Tuning a minibinder against PqqD

Our target is PqqD, the pyrroloquinoline quinone biosynthesis peptide chaperone from Comamonadaceae.

Here is its sequence: MSPPETAFPDLTETPALPRLSRRLRLQYEPAQGRWVLLYPEGMVQLNDSAAEILRRCDGRHTVADIVGELEALFDTRGIATQVQSLIDEGTRRGWLD

And here is the 63-residue minibinder we start from: SNFLSDNYDMLKVMRFVWRSARKIAKKYGLSEKEEEELAKEILKMVEEKGLDYAKEFVEKLLN

This is the structural model for those sequences.
């Protein structure tokens, strides 16, 4: 059995304290009225929720810390799966380390 | 790909979902478990039919 990519655990090694890659910057763009993620050859527009999650990826918050802060800030609950998924995807994309 | 772009703002959606489920549960005397199941159904409706559709659905139940 060859080891295809699907043989790797889906749990890409999300760090315990996710941090935005030093090649990327979060910036609020007033002309667009939204946060953007800047990388050397372009940018990605972020929705407010993604921006709030990524702003907390500073190497000092666990995923659980981020979830708790955002649930309190947005008066909601049950977001842990979605936050984890975004951070896992960001790790897979190399946006977080 | 634009996984993080604006077709789905999850914090705002989840706030709507849980606040709506709570209001309906209060009006109809639902248990906590029934409230949770309702929240799941409202979330599914948002995902499948959009936030505006789900808002109209919730409004009809509350009126």
């Amino acid at each position: 059995m060859s080891p295809p990519e699907t043989a790797f655990p889906d749990l890409t090694e999300t760090p315990a304290l996710p941090r935005l890659s030093r090649r990327l910057r979060l910036q609020y763009e007033p002309a667009q009225g939204r946060w953007v993620l800047l990388y050397p050859e372009g940018m990605v527009q972020l929705n407010d929720s993604a921006a709030e999650i990524l702003r907390r990826c500073d190497g000092r918050h666990t995923v659980a810390d981020i979830v708790g802060e955002l649930e309190a800030l947005f008066d909601t609950r049950g977001i842990a799966t979605q936050v984890q998924s975004l951070i896992d995807e960001g790790t897979r994309r190399g946006w977080l380390d | 790909s634009n996984f993080l772009s604006d077709n789905y703002d999850m914090l705002k959606v989840m706030r709507f979902v849980w606040r709506s489920a709570r209001k309906i549960a209060k009006k109809y005397g639902l248990s906590e478990k029934e409230e949770e199941e309702l929240a799941k159904e409202i979330l599914k409706m948002v995902e499948e039919k959009g936030l505006d559709y789900a808002k109209e659905f919730v409004e009809k139940l509350l009126n």

Every structure and every shift in binding that follows is a computer's prediction, not an observation.

We begin with L4D, where predicted recognition of the target is about equal to that of the starting design. The binder's L4 sits in the N-terminal loop, resting against target L86 and W95 and sharing a backbone hydrogen bond with target N47. Aspartate gives that up and only grazes the surface. Meanwhile binder D9 gains contact with target S49, which may compensate. We keep the starting design.

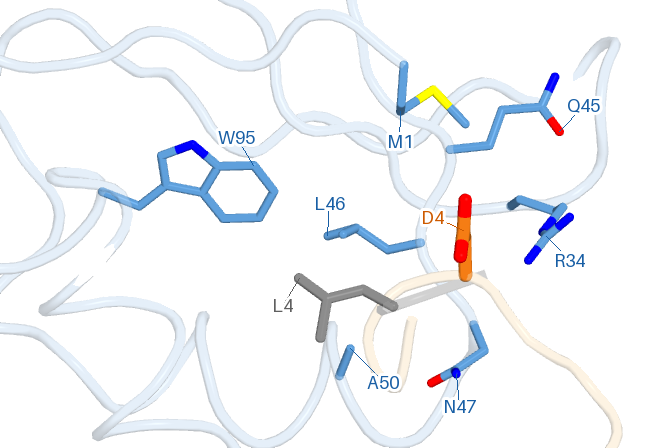
L4D is shown near target R34, Q45, N47 and W95, with the old side chain gray, the new one orange and the target's residues blue. Only one of the repeated predictions is pictured each time, with dashes for its possible hydrogen bonds; the description keeps to bonds found in a majority of the models.

Consider Y8T. Relative to the starting design, predicted affinity is essentially unchanged. In the same loop, the backbone of binder Y8 hydrogen bonds to target N47, whereas threonine makes no lasting contact. The backbone of binder F3 picks up a bond to that same asparagine, so perhaps one link replaces another. Tyrosine stays.

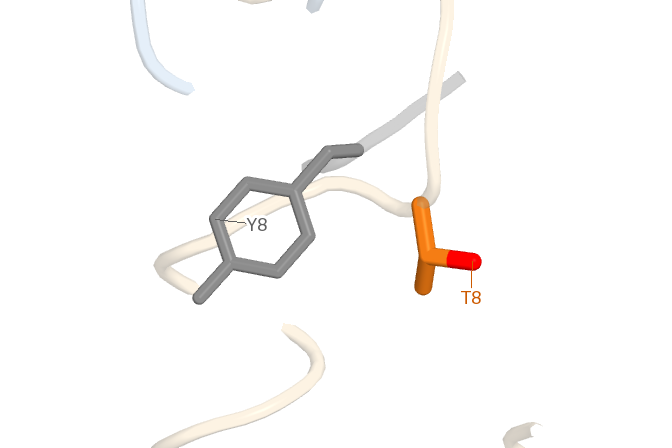
Y8T is shown with no target residue near enough to draw.

Computationally, the binder carrying D6E+M10R binds far less favorably than the starting design. Binder D6, in the loop, forms a salt bridge with target R34, and binder M10, at the start of the first helix, lies against target Q82 and V83. The mutant cannot be placed reliably, so we have no new contacts to read. A charged arginine beside a hydrophobic valine is a plausible problem, but we cannot separate the two changes, and we drop both.

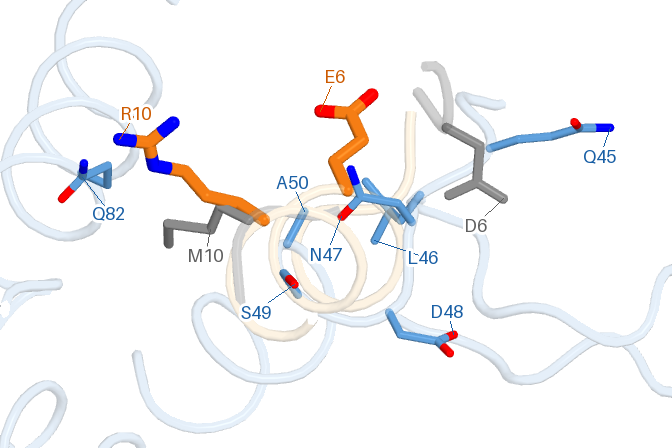
D6E+M10R is laid onto the earlier design's pose, near target N47, D48, S49 and Q82.

Honestly, the L11Y+E36D mutant looks like a large step backward in the prediction. Binder L11, in the first helix, nestles among target S49, L70, F74 and I79, while binder E36, in the second helix, just brushes target R77. Again no trustworthy pose emerges. Tyrosine may be a poor fit for the leucine's largely hydrophobic pocket, though the other change could contribute too. We keep neither.

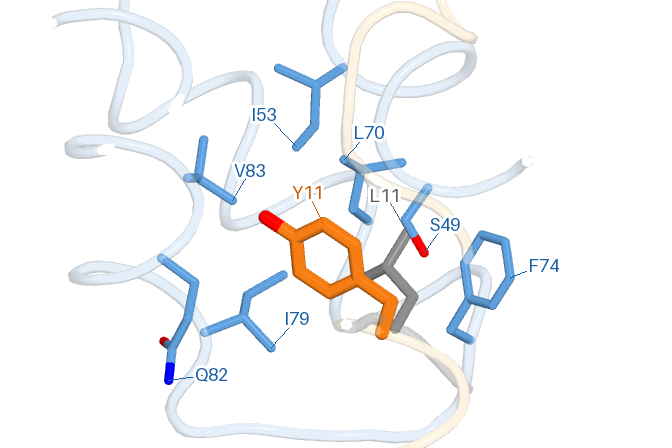
L11Y is overlaid on the earlier design's pose, among target S49, L70, F74 and I79.

In silico, the L4A mutant's affinity is on par with the starting design. Like aspartate, alanine loses the packing on target L86 and W95 and the backbone bond to target N47, while binder F3 gains a bond to that asparagine. With two quite different replacements tolerated, the leucine appears dispensable, but our design stays as it is.

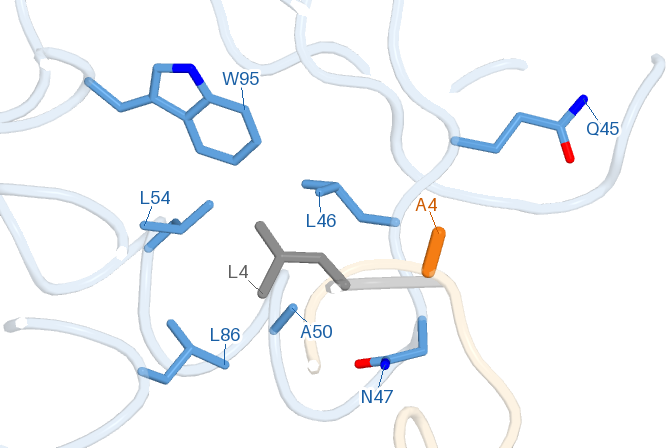
L4A is shown near target Q45, N47, L86 and W95.

In the M10F mutant, predicted recognition of the target is greatly improved over the starting design. Phenylalanine keeps the methionine's backbone hydrogen bond to target S49 and its packing on target Q82 and V83, and now also presses against target S49, I53 and I79. Nearby, binder M14 gains packing on target T76. The likely explanation is that a broad, rigid ring fills this hydrophobic patch more fully than a slender, flexible chain. We carry M10F forward as the best design so far.

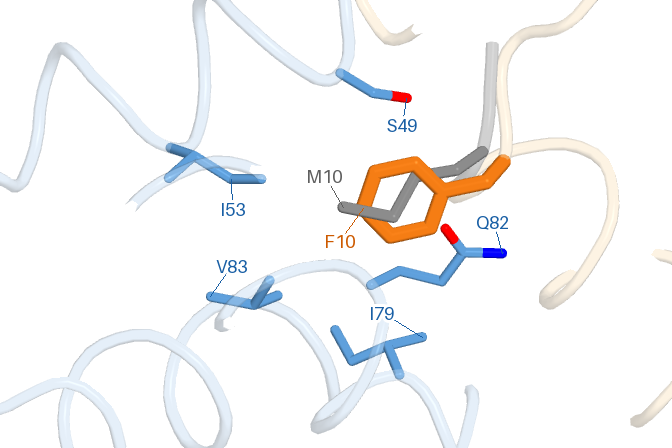
M10F is shown among target S49, I53, I79, Q82 and V83.

Consider M14Q+E36D. Relative to the best design so far, computed affinity is neither appreciably raised nor lowered. In the binder's first helix, glutamine preserves the methionine's contacts with target T76 and I79 and adds a hydrogen bond to the threonine. Binder D36 forms a salt bridge with target R77. However, binder F10 loses target V83, binder L11 loses target I79, and binder W18 trades its hydrogen bond to the backbone of target R77 for packing on T76. Gains and losses seem to cancel, and we leave the pair behind.

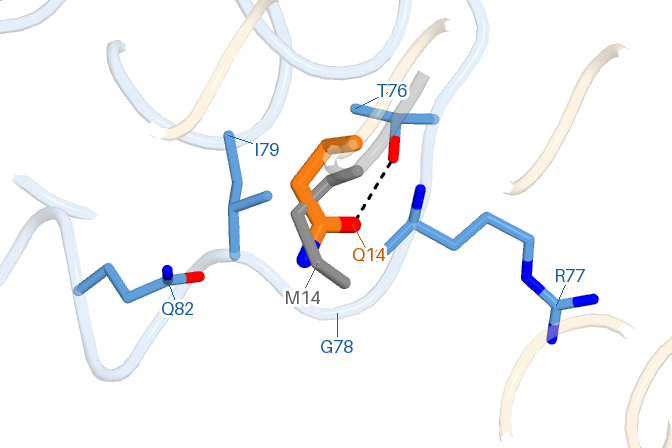
M14Q is shown beside target T76, R77, I79 and Q82.

Computationally, the binder carrying E36D alone binds unfavorably compared with the best design so far. A glancing contact with target R77 again becomes a salt bridge, so the contacts do not explain the decline. An added salt bridge is no guarantee of a better design. The result also suggests that M14Q may offset a cost in the previous pair. Glutamate stays.

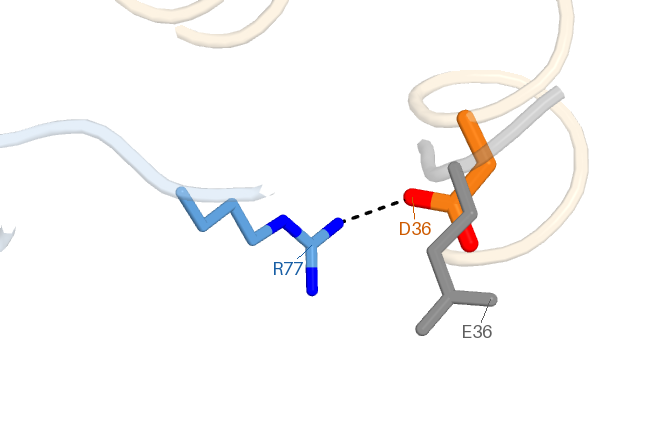
E36D is shown with target R77.

Honestly, the F3I mutant looks like a wash in the model. At this stage binder F3, in the loop, leans on target L86. Isoleucine touches target L86, E89 and W95 and makes a backbone hydrogen bond to target N47. The wider contact brings no clear predicted benefit, so we retain phenylalanine.

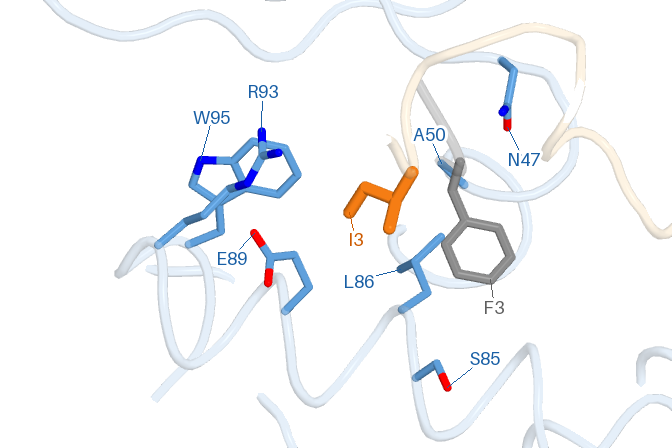
F3I is shown near target N47, L86, E89 and W95.

In silico, the M14Y mutant's affinity improves over the best design so far. Tyrosine keeps the backbone bond to target T76 and the packing on target T76 and I79, and extends to target G78 and Q82. Its flat ring presumably covers more of the surface where the target's loop runs into a helix. The binder's own loop adjusts too: N2 and F3 gain backbone bonds to target N47, N2 bonds to target S85, and L4 leaves target W95. We carry M14Y forward alongside M10F.

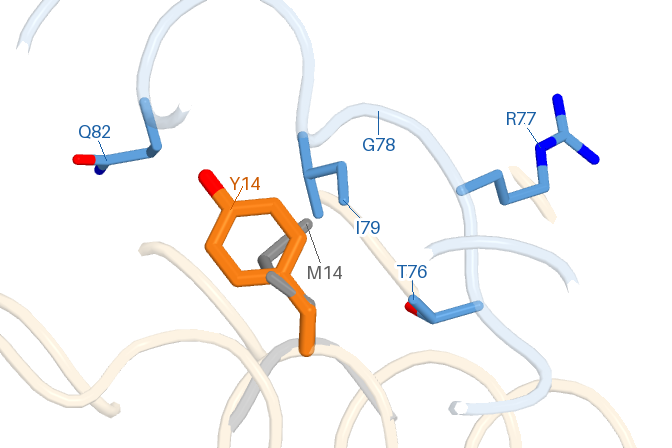
M14Y is shown against target T76, G78, I79 and Q82.

In the L4A+N7K mutant, predicted recognition is improved over the best design so far. Binder L4 by now rests on target V44, which alanine only skims, and binder position 7 has no persistent target contact before or after. Binder F3 gains packing on target R93, while hydrogen bonds from binder N2 to target S85 and from binder D9 to target D48 disappear. These contacts offer no clear explanation. L4A alone is neutral in the starting design, but that is a different background, so we cannot simply credit the lysine. Both changes go forward.

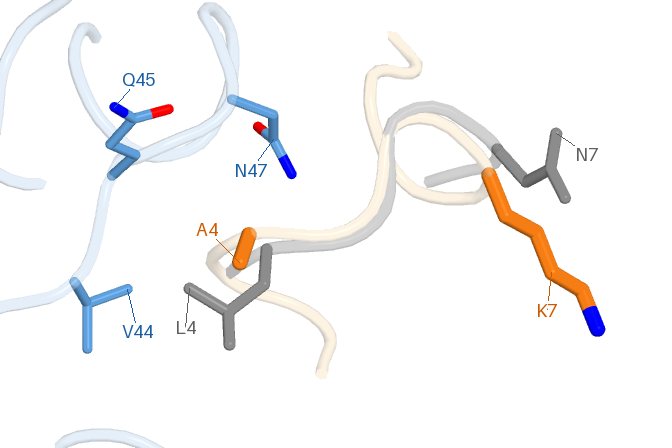
L4A+N7K is shown near target V44, Q45 and N47.

Consider F10Y+L11K. Relative to the best design so far, predicted affinity is sharply lowered. Between them, binder F10 and L11 cover the target's hydrophobic I53, L70, F74, I79 and V83, and the mutant finds no convincing position on the target. Burying a hydroxyl or a charge without a partner is generally costly, so either change could be responsible. We discard both.

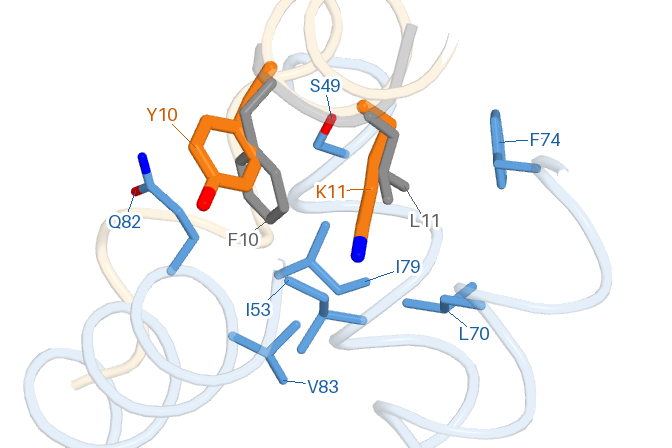
F10Y+L11K is laid onto the earlier design's pose, among target I53, L70, F74, I79 and V83.

Computationally, the binder carrying L11N+E36S binds far less favorably than the best design so far. Its placement is too uncertain to give us contacts. Asparagine is polar and probably cannot replace leucine against target L70, F74 and I79. Still, binder E36, near target R77, has already proved sensitive on its own, so the blame may be shared. Neither change stays.

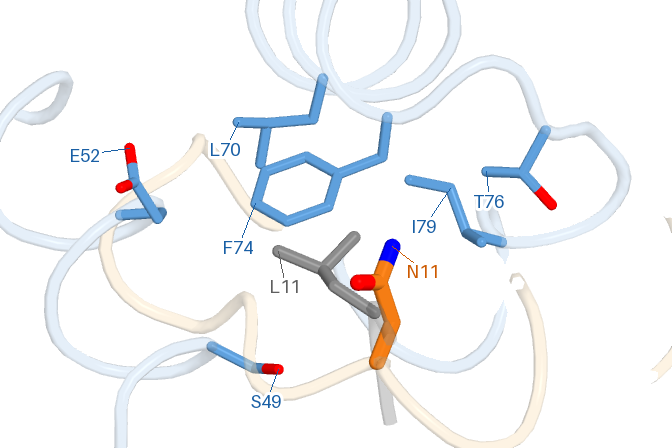
L11N is overlaid on the earlier design's pose, near target E52, L70, F74 and I79.

Honestly, the F3M+L11M mutant looks like a big step backward in the calculation. By now binder F3 is surrounded by target A50, L54, L86, E89, G90, R93 and W95. Methionine keeps the backbone bonds to target N47 but no longer reaches target L54, G90 or R93. At binder position 11, methionine retains most of the leucine's contacts and loses target E52. Poorer packing at either site could account for the result, even though both stay hydrophobic. We keep F3 and L11.

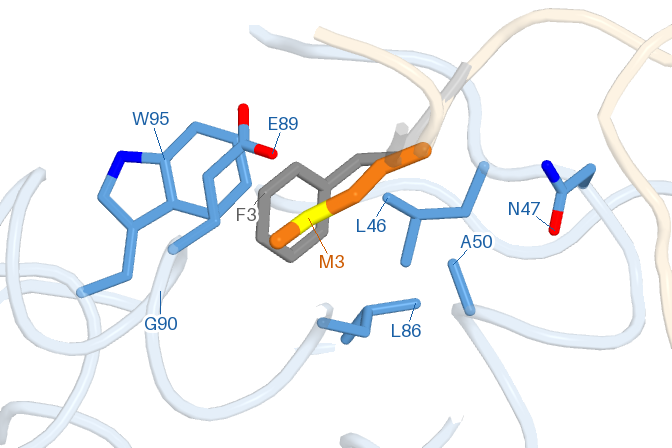
F3M is shown among target A50, L86, E89, G90 and W95.

In silico, the Y14N mutant's affinity declines relative to the best design so far. Asparagine keeps the backbone bond to target T76 and adds a hydrogen bond to the backbone of target R77, but it packs only against target I79, giving up T76, G78 and Q82. This supports the idea that coverage matters more here than an extra polar bond. We hold on to tyrosine.

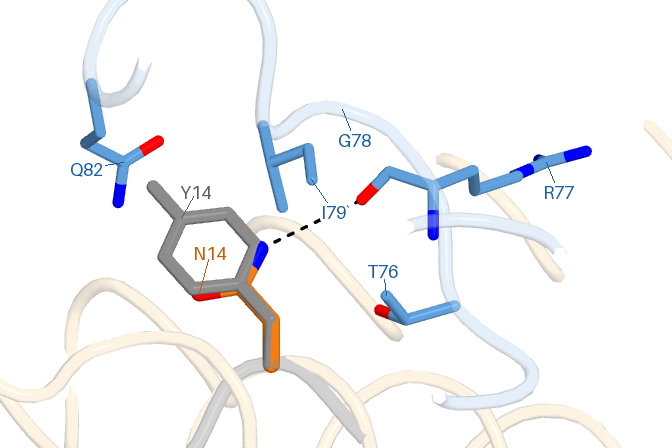
Y14N is shown beside target T76, R77, G78, I79 and Q82.

In the L11E mutant, predicted recognition is far poorer than in the best design so far. Here binder L11 changes alone, and that is enough to leave the model without a dependable pose. The probable cause is a negative charge placed among target L70, F74 and I79, with the target's own negative E52 close by. Leucine stays.

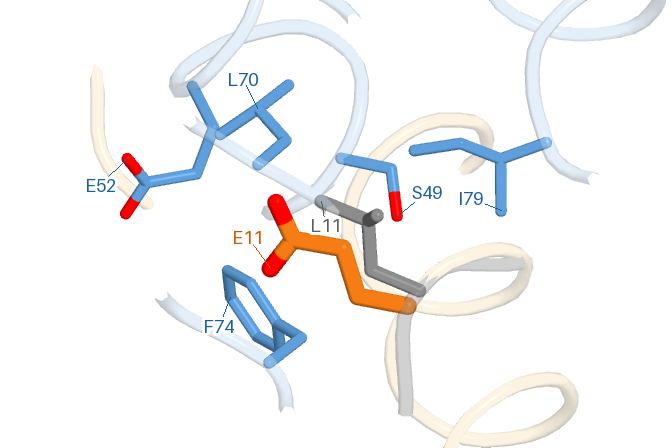
L11E is laid onto the earlier design's pose, among target S49, E52, L70, F74 and I79.

Consider Y8I. Relative to the best design so far, modelled affinity is greatly lowered. Binder Y8 now only brushes target N47 and S49, and isoleucine has no stable contact, so the effect looks indirect. Binder N2 gains contacts with target L86 and E89, but binder F3 loses target R93, binder S5 loses its bond to target N47, and binder D6 loses its salt bridge to target R34. Threonine is tolerated here in the starting design, so isoleucine may specifically disturb the loop as it now sits. We keep tyrosine.

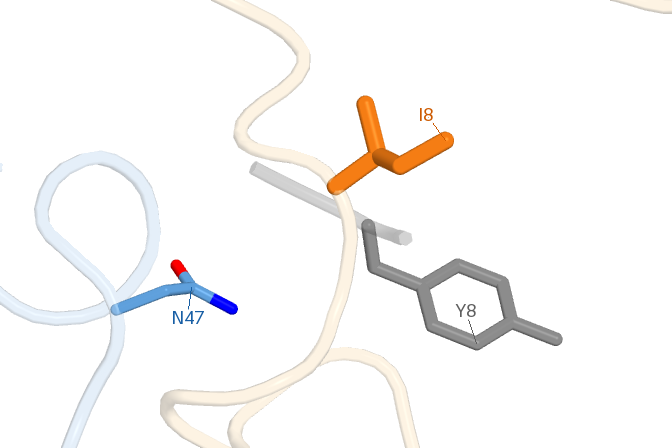
Y8I is shown with target N47.

Computationally, the binder carrying S1V binds much less favorably than the best design so far. Serine, at the very tip of the binder, lightly touches target R93, whereas valine settles on target E89. Along the loop, binder N2 loses its bond to target N47, and once more F3 parts from target R93 and D6 from target R34. The new contact may pull the loop out of position. Serine stays.

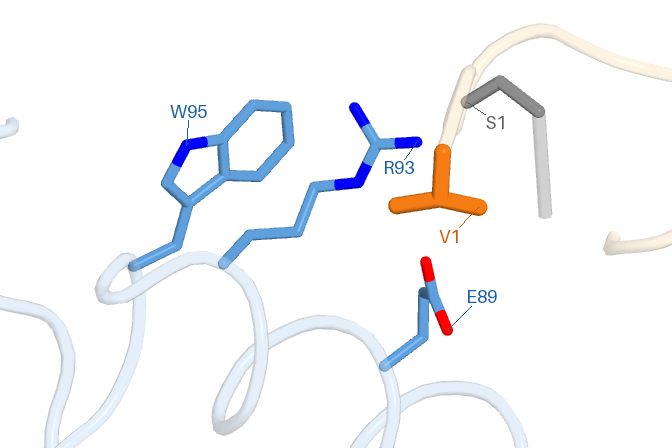
S1V is shown with the old binder laid onto the new pose, near target E89, R93 and W95.

Honestly, the R19K mutant looks like a step backward in the prediction. Binder R19, in the first helix, lies against target D75 and forms a salt bridge with it. Lysine holds no steady contact, and binder R22 loses its own bridge to that aspartate. Since the charge is unchanged, arginine's reach and its broad hydrogen-bonding head probably make the difference. We keep arginine.

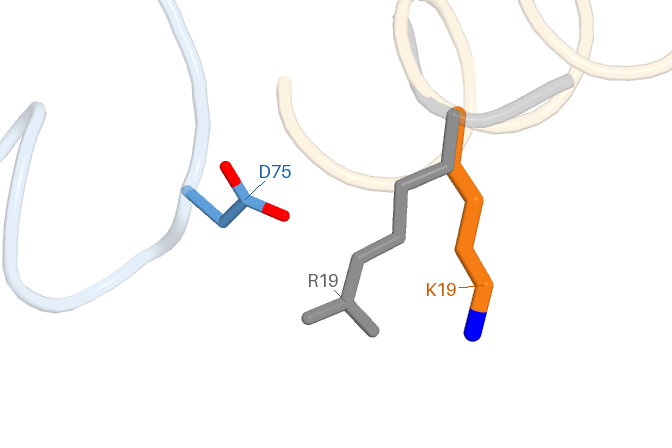
R19K is shown with target D75.

That leaves L4A+N7K+M10F+M14Y as our best design overall, with a confidently modelled interface and far better predicted binding than the start.

Here is its sequence: SNFASDKYDFLKVYRFVWRSARKIAKKYGLSEKEEEELAKEILKMVEEKGLDYAKEFVEKLLN

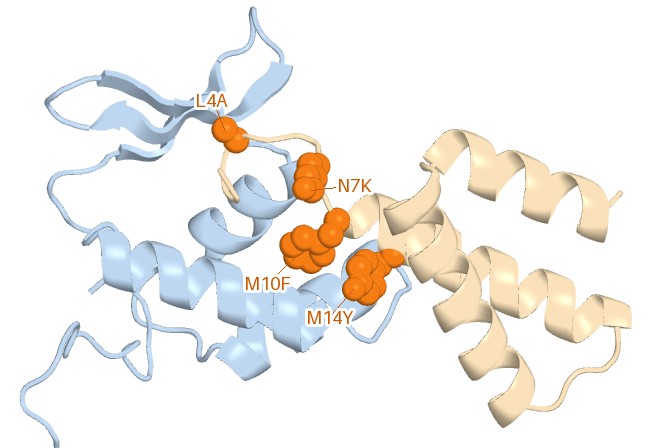
The whole final complex is shown with the target pale blue, the binder pale orange and the side chains of L4A+N7K+M10F+M14Y as orange spheres.

So what does this target want from a binder? The predictions favor a hydrophobic anchor at the start of the first helix, with phenylalanine at binder position 10 against target I53, I79 and V83, and leucine at 11 against target L70, F74 and I79, both with backbones bonded to target S49. They favor tyrosine at binder position 14, spread over target T76, G78, I79 and Q82, and arginine at 19 to reach target D75. Around these, the modelled interface has binder W18 on target R77, and salt bridges from binder K12 and R22 to target D48 and D75, respectively.

In the binder's loop, the favored arrangement runs the backbone along target N47, seats F3 among target L86, R93 and W95, and pairs D6 with target R34. Binder position 4 can be small, and alanine there does well together with lysine at 7.

The predictions argue against glutamate at binder position 11, and every other replacement there also fares badly, as do arginine and tyrosine at 10, though always alongside a second change. They also argue against S1V and Y8I, which rearrange the loop's contacts, and against the seemingly conservative R19K and E36D. Here they reward fuller aromatic packing at positions 10 and 14 more dependably than an extra hydrogen bond or salt bridge.